Biochemist: The target is the CRISPR-associated endoribonuclease Cas2 from Chloroflexota.

Target sequence: MNDGRSFYVLAYDISDDRRRLKLARLMESLGVRVQGSVFEAYLTATELERLLRRCSKILKKEEDSLRIYRLCTACRENIRTEGKGKITPPPQVTVI

Starting nanobody, numbered sequentially along the chain: EVQLVESGGGLVQPGGSLRLSCAASGGEFDYFNIGWFRQAPGKEREFVAAINLVLGRTAYADSVKGRFTISADNSKNTAYLQMNSLKPEDTAVYYCAKLSGEEWVDWGQGTLVTVSS

Folding the sequences together gives this model.
Amino acid sequence: MNDGRSFYVLAYDISDDRRRLKLARLMESLGVRVQGSVFEAYLTATELERLLRRCSKILKKEEDSLRIYRLCTACRENIRTEGKGKITPPPQVTVI
Amino acid sequence: EVQLVESGGGLVQPGGSLRLSCAASGGEFDYFNIGWFRQAPGKEREFVAAINLVLGRTAYADSVKGRFTISADNSKNTAYLQMNSLKPEDTAVYYCAKLSGEEWVDWGQGTLVTVSS
């Protein structure tokens, strides 16, 4: 939050295999997959807009959905996981 | 799968500039992170700079910050490394690679940069 980046949870529901693969590869380039169709990422507002422009070229508006949750630090720290899932660490562990 | 070809290397005097190119061809064009690395004789390959093609996010090694600039032109499938204020210690073979998962892959053949008077 302090470096202009916010924590996002990005969840999608895409029925077409080709579009789903394209979106997953895009998400893998900038975030961590935490469930089959759920990613976590730290992004600035500008970075989110660039991501959304790429997503709009992949998604079919009438069939697909993408939900984006912006969480504050306190809310992120209150995420509960059951089983083997882990919460993506803050940006100081930099992966390009 | 994807083939990366570096170009733009050469001999330059200290304080000079060069622009390296990393052109991508072949395979599916679905990579989003491009990095530049360099290897001087007798040394290990070291990271220089990287760019995320989706976000525009960049990262630089401390030794090149302020002197080198990484950029990309997605319409030409090419990443660039603008190297200014070159020093003799920048002499190396420069390689580009793409990030797949957590591993840098699809390395190019390299382009030699020599900085000497």

Structural biologist: All structures and binding outcomes here are computed, not measured.

Biochemist: Would F32R/N52G/R57N be expected to raise or lower binding relative to the starting design?

Structural biologist: Most likely lower it sharply. In the starting binder, Phe32 of CDR1 rests against target Arg25, Leu26 and Ser29. In CDR2, Asn52 hydrogen-bonds to the backbone of target Ser29, while Arg57 forms a salt bridge with target Glu47 and a hydrogen bond to the Tyr42 backbone. The variant has no reliable pose, and no one substitution can be blamed.

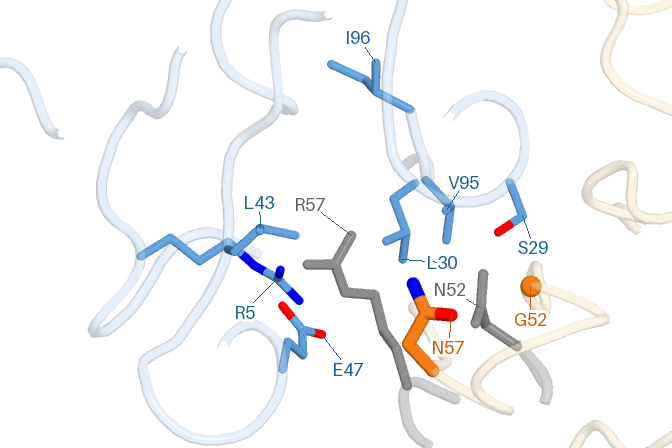
R57N and N52G near target Arg5, Ser29 and Glu47, with old side chains gray, new ones orange and target residues blue. Here and below, any dashes link polar atoms that lie close in one sampled model; a bond that most other predictions lack is treated as absent in the text.

Biochemist: Is N52T/L55I/R57K likely to make the binder stickier?

Structural biologist: No, likely far less sticky, with no dependable placement on the target. Binder Leu55 normally nestles against target Leu30, Leu43 and Glu47, and its backbone hydrogen-bonds to Arg50. Isoleucine branches closer to the backbone, and lysine keeps arginine's charge but offers fewer hydrogen bonds. Either change could matter, as could losing Asn52.

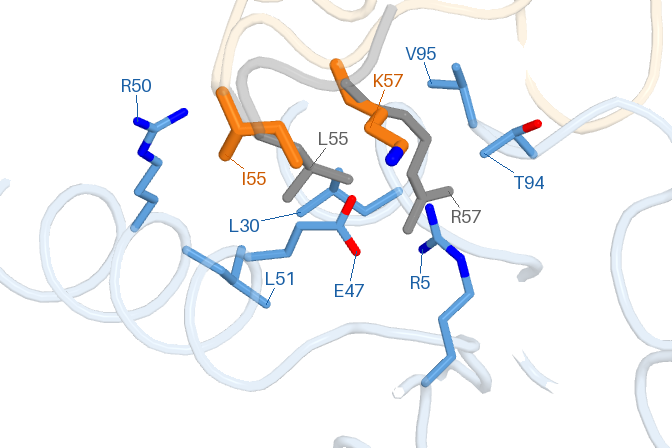
R57K and L55I beside target Arg5, Leu30, Glu47 and Arg50.

Biochemist: Will the target be bound less tightly after A50S/R57F/A59S?

Structural biologist: Yes, much less tightly by prediction, and the pose becomes uncertain. The two CDR2 alanines only graze target Ile96. Phenylalanine cannot reproduce binder Arg57's salt bridge or side-chain hydrogen bonding, so that substitution is the main suspect.

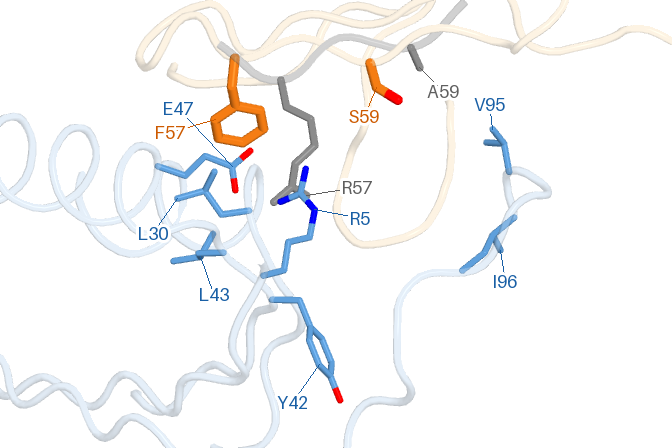
R57F and A59S with target Tyr42, Glu47 and Ile96.

Biochemist: How does A50L/N52G/V54L affect the thermodynamic favourability of binding?

Structural biologist: It is predicted to go down, and no convincing complex emerges. Binder Val54 sits against target Leu26, Leu30 and Arg54, where leucine may be too long. Ala50 also grows and Asn52 loses its side chain, so the cause stays open. The starting design remains the baseline.

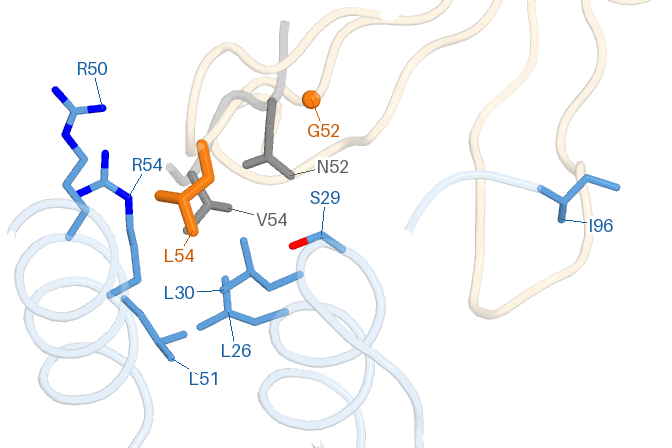
V54L and N52G near target Leu26, Ser29, Leu30 and Arg54.

Biochemist: Does D30S/Y31L/G56V raise, lower or preserve binding?

Structural biologist: It raises predicted binding and becomes the baseline. Binder Asp30 gives up its salt bridge with target Arg25, and Ser30 makes a backbone hydrogen bond to target Arg54. Binder Tyr31 has no lasting contact, but Leu31 lies against target Arg25 and Leu26, while Phe32 withdraws. Binder Val56 leans on target Arg50, which glycine only brushes, and Asn52 reaches target Ile96. Nonpolar contact with the arginines' hydrocarbon stems plausibly helps, though the three substitutions share the credit.

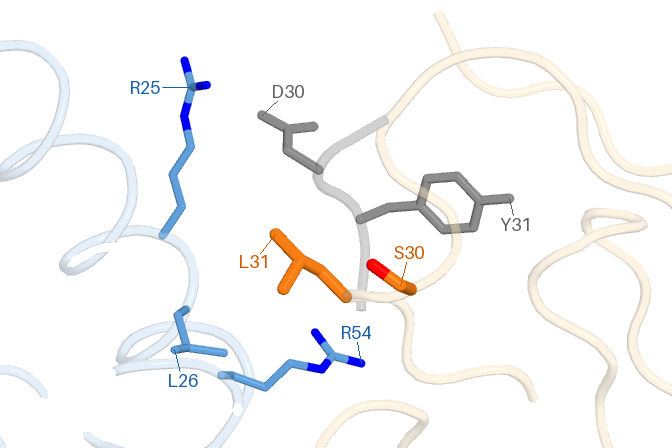
Y31L and D30S with target Arg25, Leu26 and Arg54.

Biochemist: Is E28D/F32Y predicted to improve on that baseline?

Structural biologist: No, it comes out roughly equal and is not kept. Neither CDR1 position holds a steady contact before or after. Binder Asn52 and Arg57 lose their packing against target Ile96, which suggests that this contact matters little.

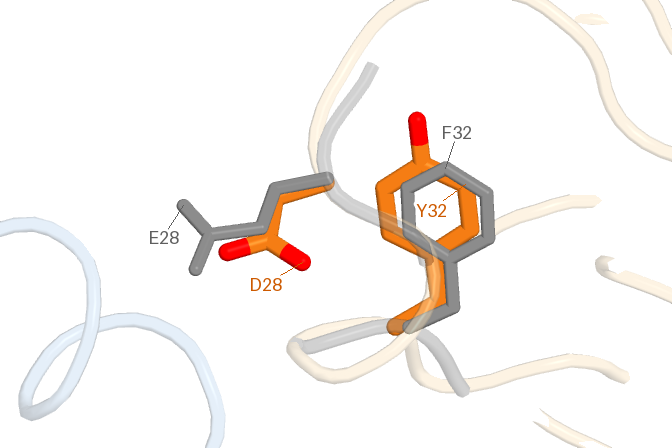
E28D and F32Y, with no target residue near enough to draw.

Biochemist: Would E28D alone be expected to raise or lower binding?

Structural biologist: Neither; binding likely stays about the same, and so does the baseline. The shorter side chain keeps its negative charge and, like the glutamate, finds no regular partner on the target.

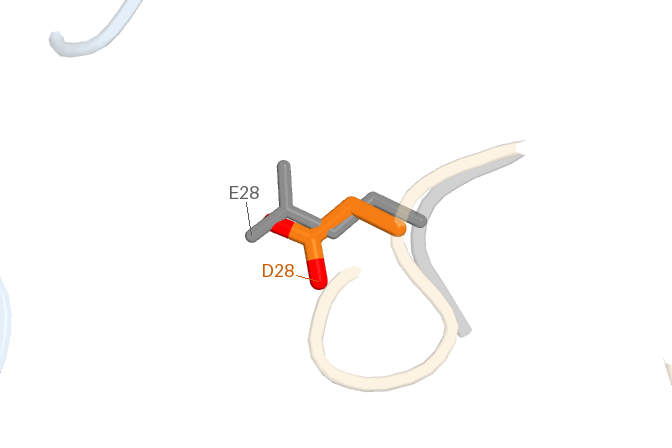
E28D, with no target residue within drawing distance.

Biochemist: Is R57W likely to make the binder stickier?

Structural biologist: No, likely much less sticky, with no trustworthy pose. This variant isolates binder Arg57, which packs against target Arg5 and Ile96 besides bonding to Glu47 and the Tyr42 backbone. Tryptophan offers bulk but no charge. I infer that arginine's polar interactions are worth more than any repulsion from target Arg5. Lysine's earlier showing hints that shape matters too, though it came with other substitutions.

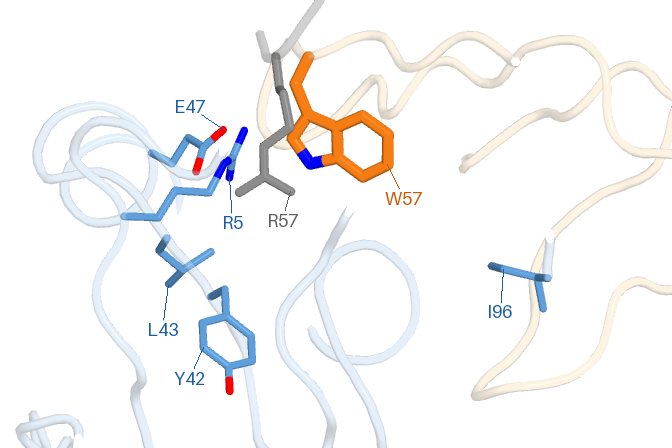
R57W among target Arg5, Tyr42, Glu47 and Ile96.

Biochemist: Will the target be bound less tightly after E28D/G101R/V105D?

Structural biologist: No, it is predicted to be bound more tightly, and this becomes the baseline. None of these positions touches the target consistently, before or after, so contacts do not explain the gain. Since E28D alone is neutral, the two CDR3 substitutions probably contribute.

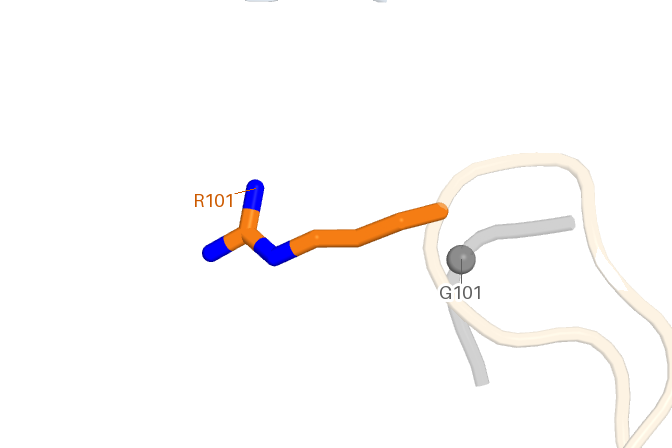
G101R, with no target residue close enough to show.

Biochemist: What does L53P do to the favourability of binding?

Structural biologist: It goes up in the prediction, so the proline is carried forward. Binder Leu53 only skims target Arg54, and Pro53 has no steady contact, but the surroundings shift. Binder Asp28 gains a salt bridge with target Arg54, Leu31 reaches target Lys22, and Asn52 adds a hydrogen bond to target Ser29. Binder Ser30 loses its bond to target Arg54, and Val54 leaves target Leu30. Proline restricts the backbone and may hold CDR2 in a useful shape.

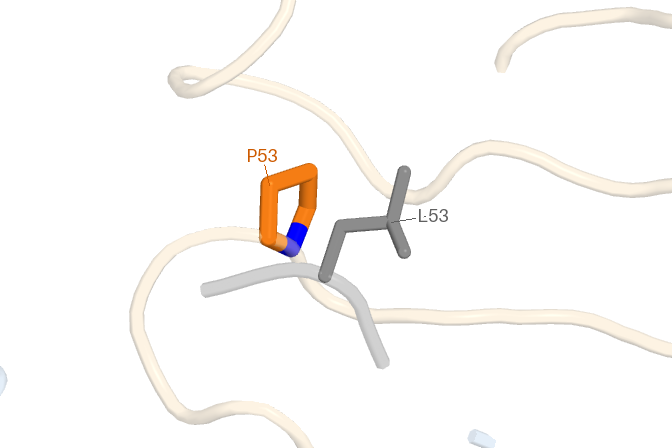
L53P, with no target residue near enough to appear.

Biochemist: Does R101F raise, lower or preserve binding?

Structural biologist: It lowers predicted binding greatly, leaving the docking unresolved. In the current baseline, binder Arg101 forms a salt bridge with the target's Glu28, which phenylalanine cannot make. That loss may be responsible, but the bridge is not a steady feature of every design with Arg101.

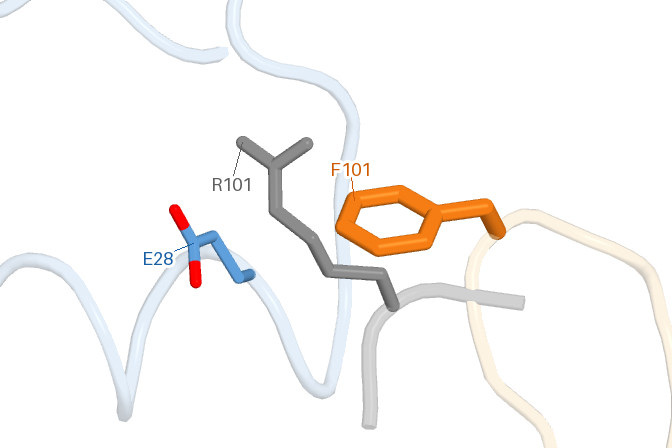
R101F beside target Glu28.

Biochemist: Is L31V/R57K predicted to be an improvement?

Structural biologist: No, a large step backward, without a credible pose. Binder Leu31 spans target Lys22, Arg25 and Leu26, and valine may be too short to do so. Lysine also replaces Arg57 again, which could account for the result by itself.

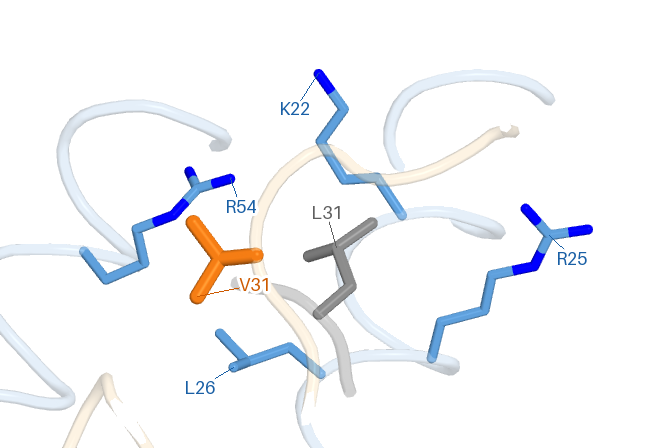
L31V laid onto the baseline's pose, with target Lys22, Arg25, Leu26 and Arg54.

Biochemist: Would I51V/L55I/R57S be expected to raise or lower binding?

Structural biologist: Most likely lower it a great deal; the binder finds no settled position. Binder Ile51 has only a glancing contact with target Ile96, whereas serine at 57 is too short and uncharged to replace the bridge to target Glu47. L55I appears only alongside a loss of Arg57, so its own effect is unknown.

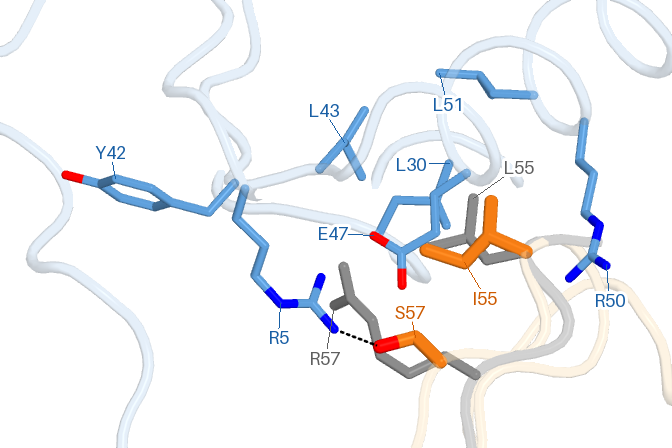
L55I and R57S near target Leu30, Tyr42, Leu43 and Glu47.

Biochemist: Is F32Y/T58M likely to make the binder stickier?

Structural biologist: Yes, likely stickier, and it becomes the baseline. Binder Phe32 brushes target Ser29, and Tyr32 lightly touches Arg25 as well. Binder Thr58 grazes target Thr94 and Ile96, while Met58 has no persistent contact. These small shifts hardly explain the gain. F32Y makes little difference in its earlier pairing, but that baseline differs, so I cannot simply credit the methionine.

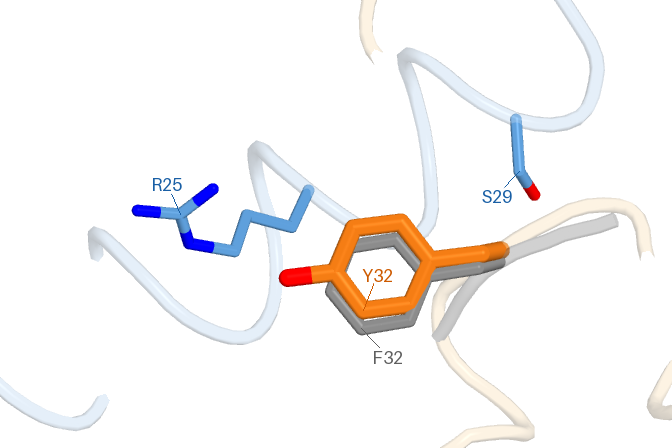
F32Y next to target Arg25 and Ser29.

Biochemist: Will the target be bound less tightly after V54P?

Structural biologist: Yes, far less tightly in the model, which yields no reliable complex. Binder Val54 packs against target Leu26 and Arg54. A second proline directly after Pro53 may distort the loop and spoil that packing. With the leucine variant also faring poorly, the site may be particular about shape.

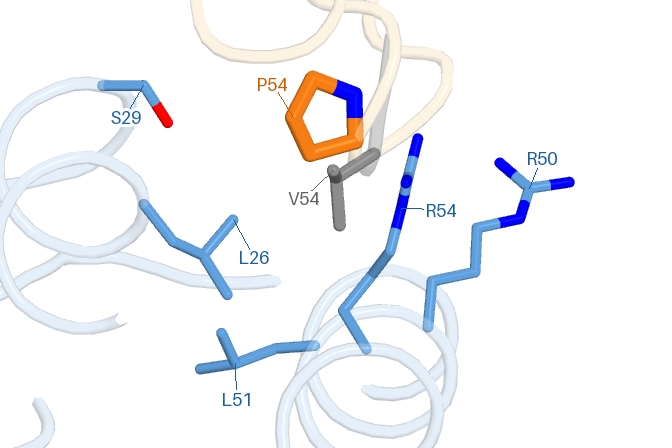
V54P near target Leu26, Arg50 and Arg54.

Biochemist: How does D28E/L31Y/Y32V affect the favourability of binding?

Structural biologist: It is predicted to fall steeply. Binder Asp28's salt bridge with target Arg54 disappears, and Glu28 merely skims target Lys22 and Arg25. Binder Tyr31 lies against target Arg25, Leu26 and Arg54, giving up Leu31's contact with Lys22. Val32 touches the target as lightly as Tyr32. The bulky ring at 31 may displace the bridge, but the effects cannot be separated, and the baseline stands.

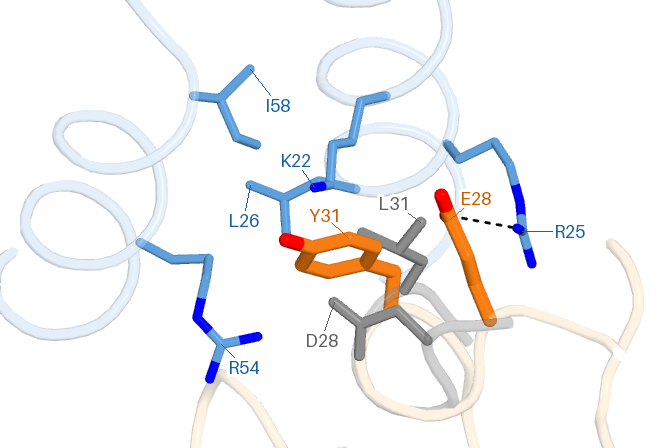
L31Y and D28E with target Lys22, Arg25, Leu26 and Arg54.

Biochemist: Which design is best overall?

Structural biologist: The one carrying E28D/D30S/Y31L/F32Y/L53P/G56V/T58M/G101R/V105D. It is predicted to bind far better than the start, though its modelled interface is only moderately certain.

Final sequence: EVQLVESGGGLVQPGGSLRLSCAASGGDFSLYNIGWFRQAPGKEREFVAAINPVLVRMAYADSVKGRFTISADNSKNTAYLQMNSLKPEDTAVYYCAKLSREEWDDWGQGTLVTVSS

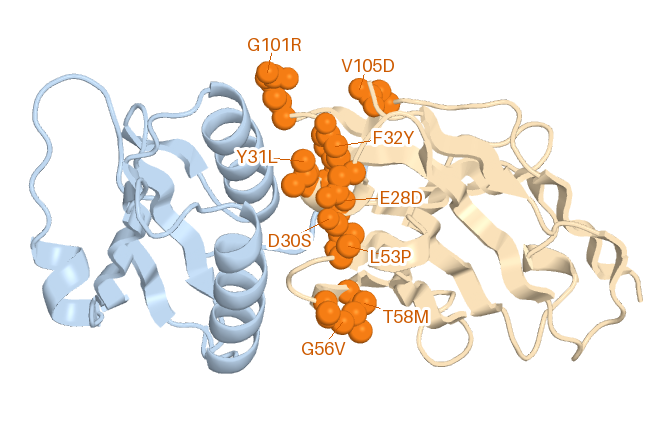
The final complex, with the target pale blue, the binder pale orange and side chains that differ from the start as orange spheres.

Biochemist: What does this target want from a binder?

Structural biologist: The predictions favour an interface centred on CDR2. Arginine at binder position 57 pairs with target Glu47 and the Tyr42 backbone. Aliphatic side chains cover the neighbouring surface: binder Val54 on target Leu26 and Arg54, Leu55 on Leu30, Leu43 and Glu47, and Val56 on Arg50. Binder Asn52 and Asn33 hydrogen-bond to target Ser29, and proline at 53 appears to support the arrangement.

In CDR1, they favour leucine at 31 against target Lys22 and Arg25, with aspartate at 28 bridging to target Arg54. Framework Phe47 adds a contact with target Val95.

They argue against proline at 54, phenylalanine in place of Arg101 and, most consistently, replacing Arg57, since every variant that does so is predicted to bind far worse. Changing Asn52, Leu55 or Leu31 also looks risky, though that evidence comes only from combined substitutions.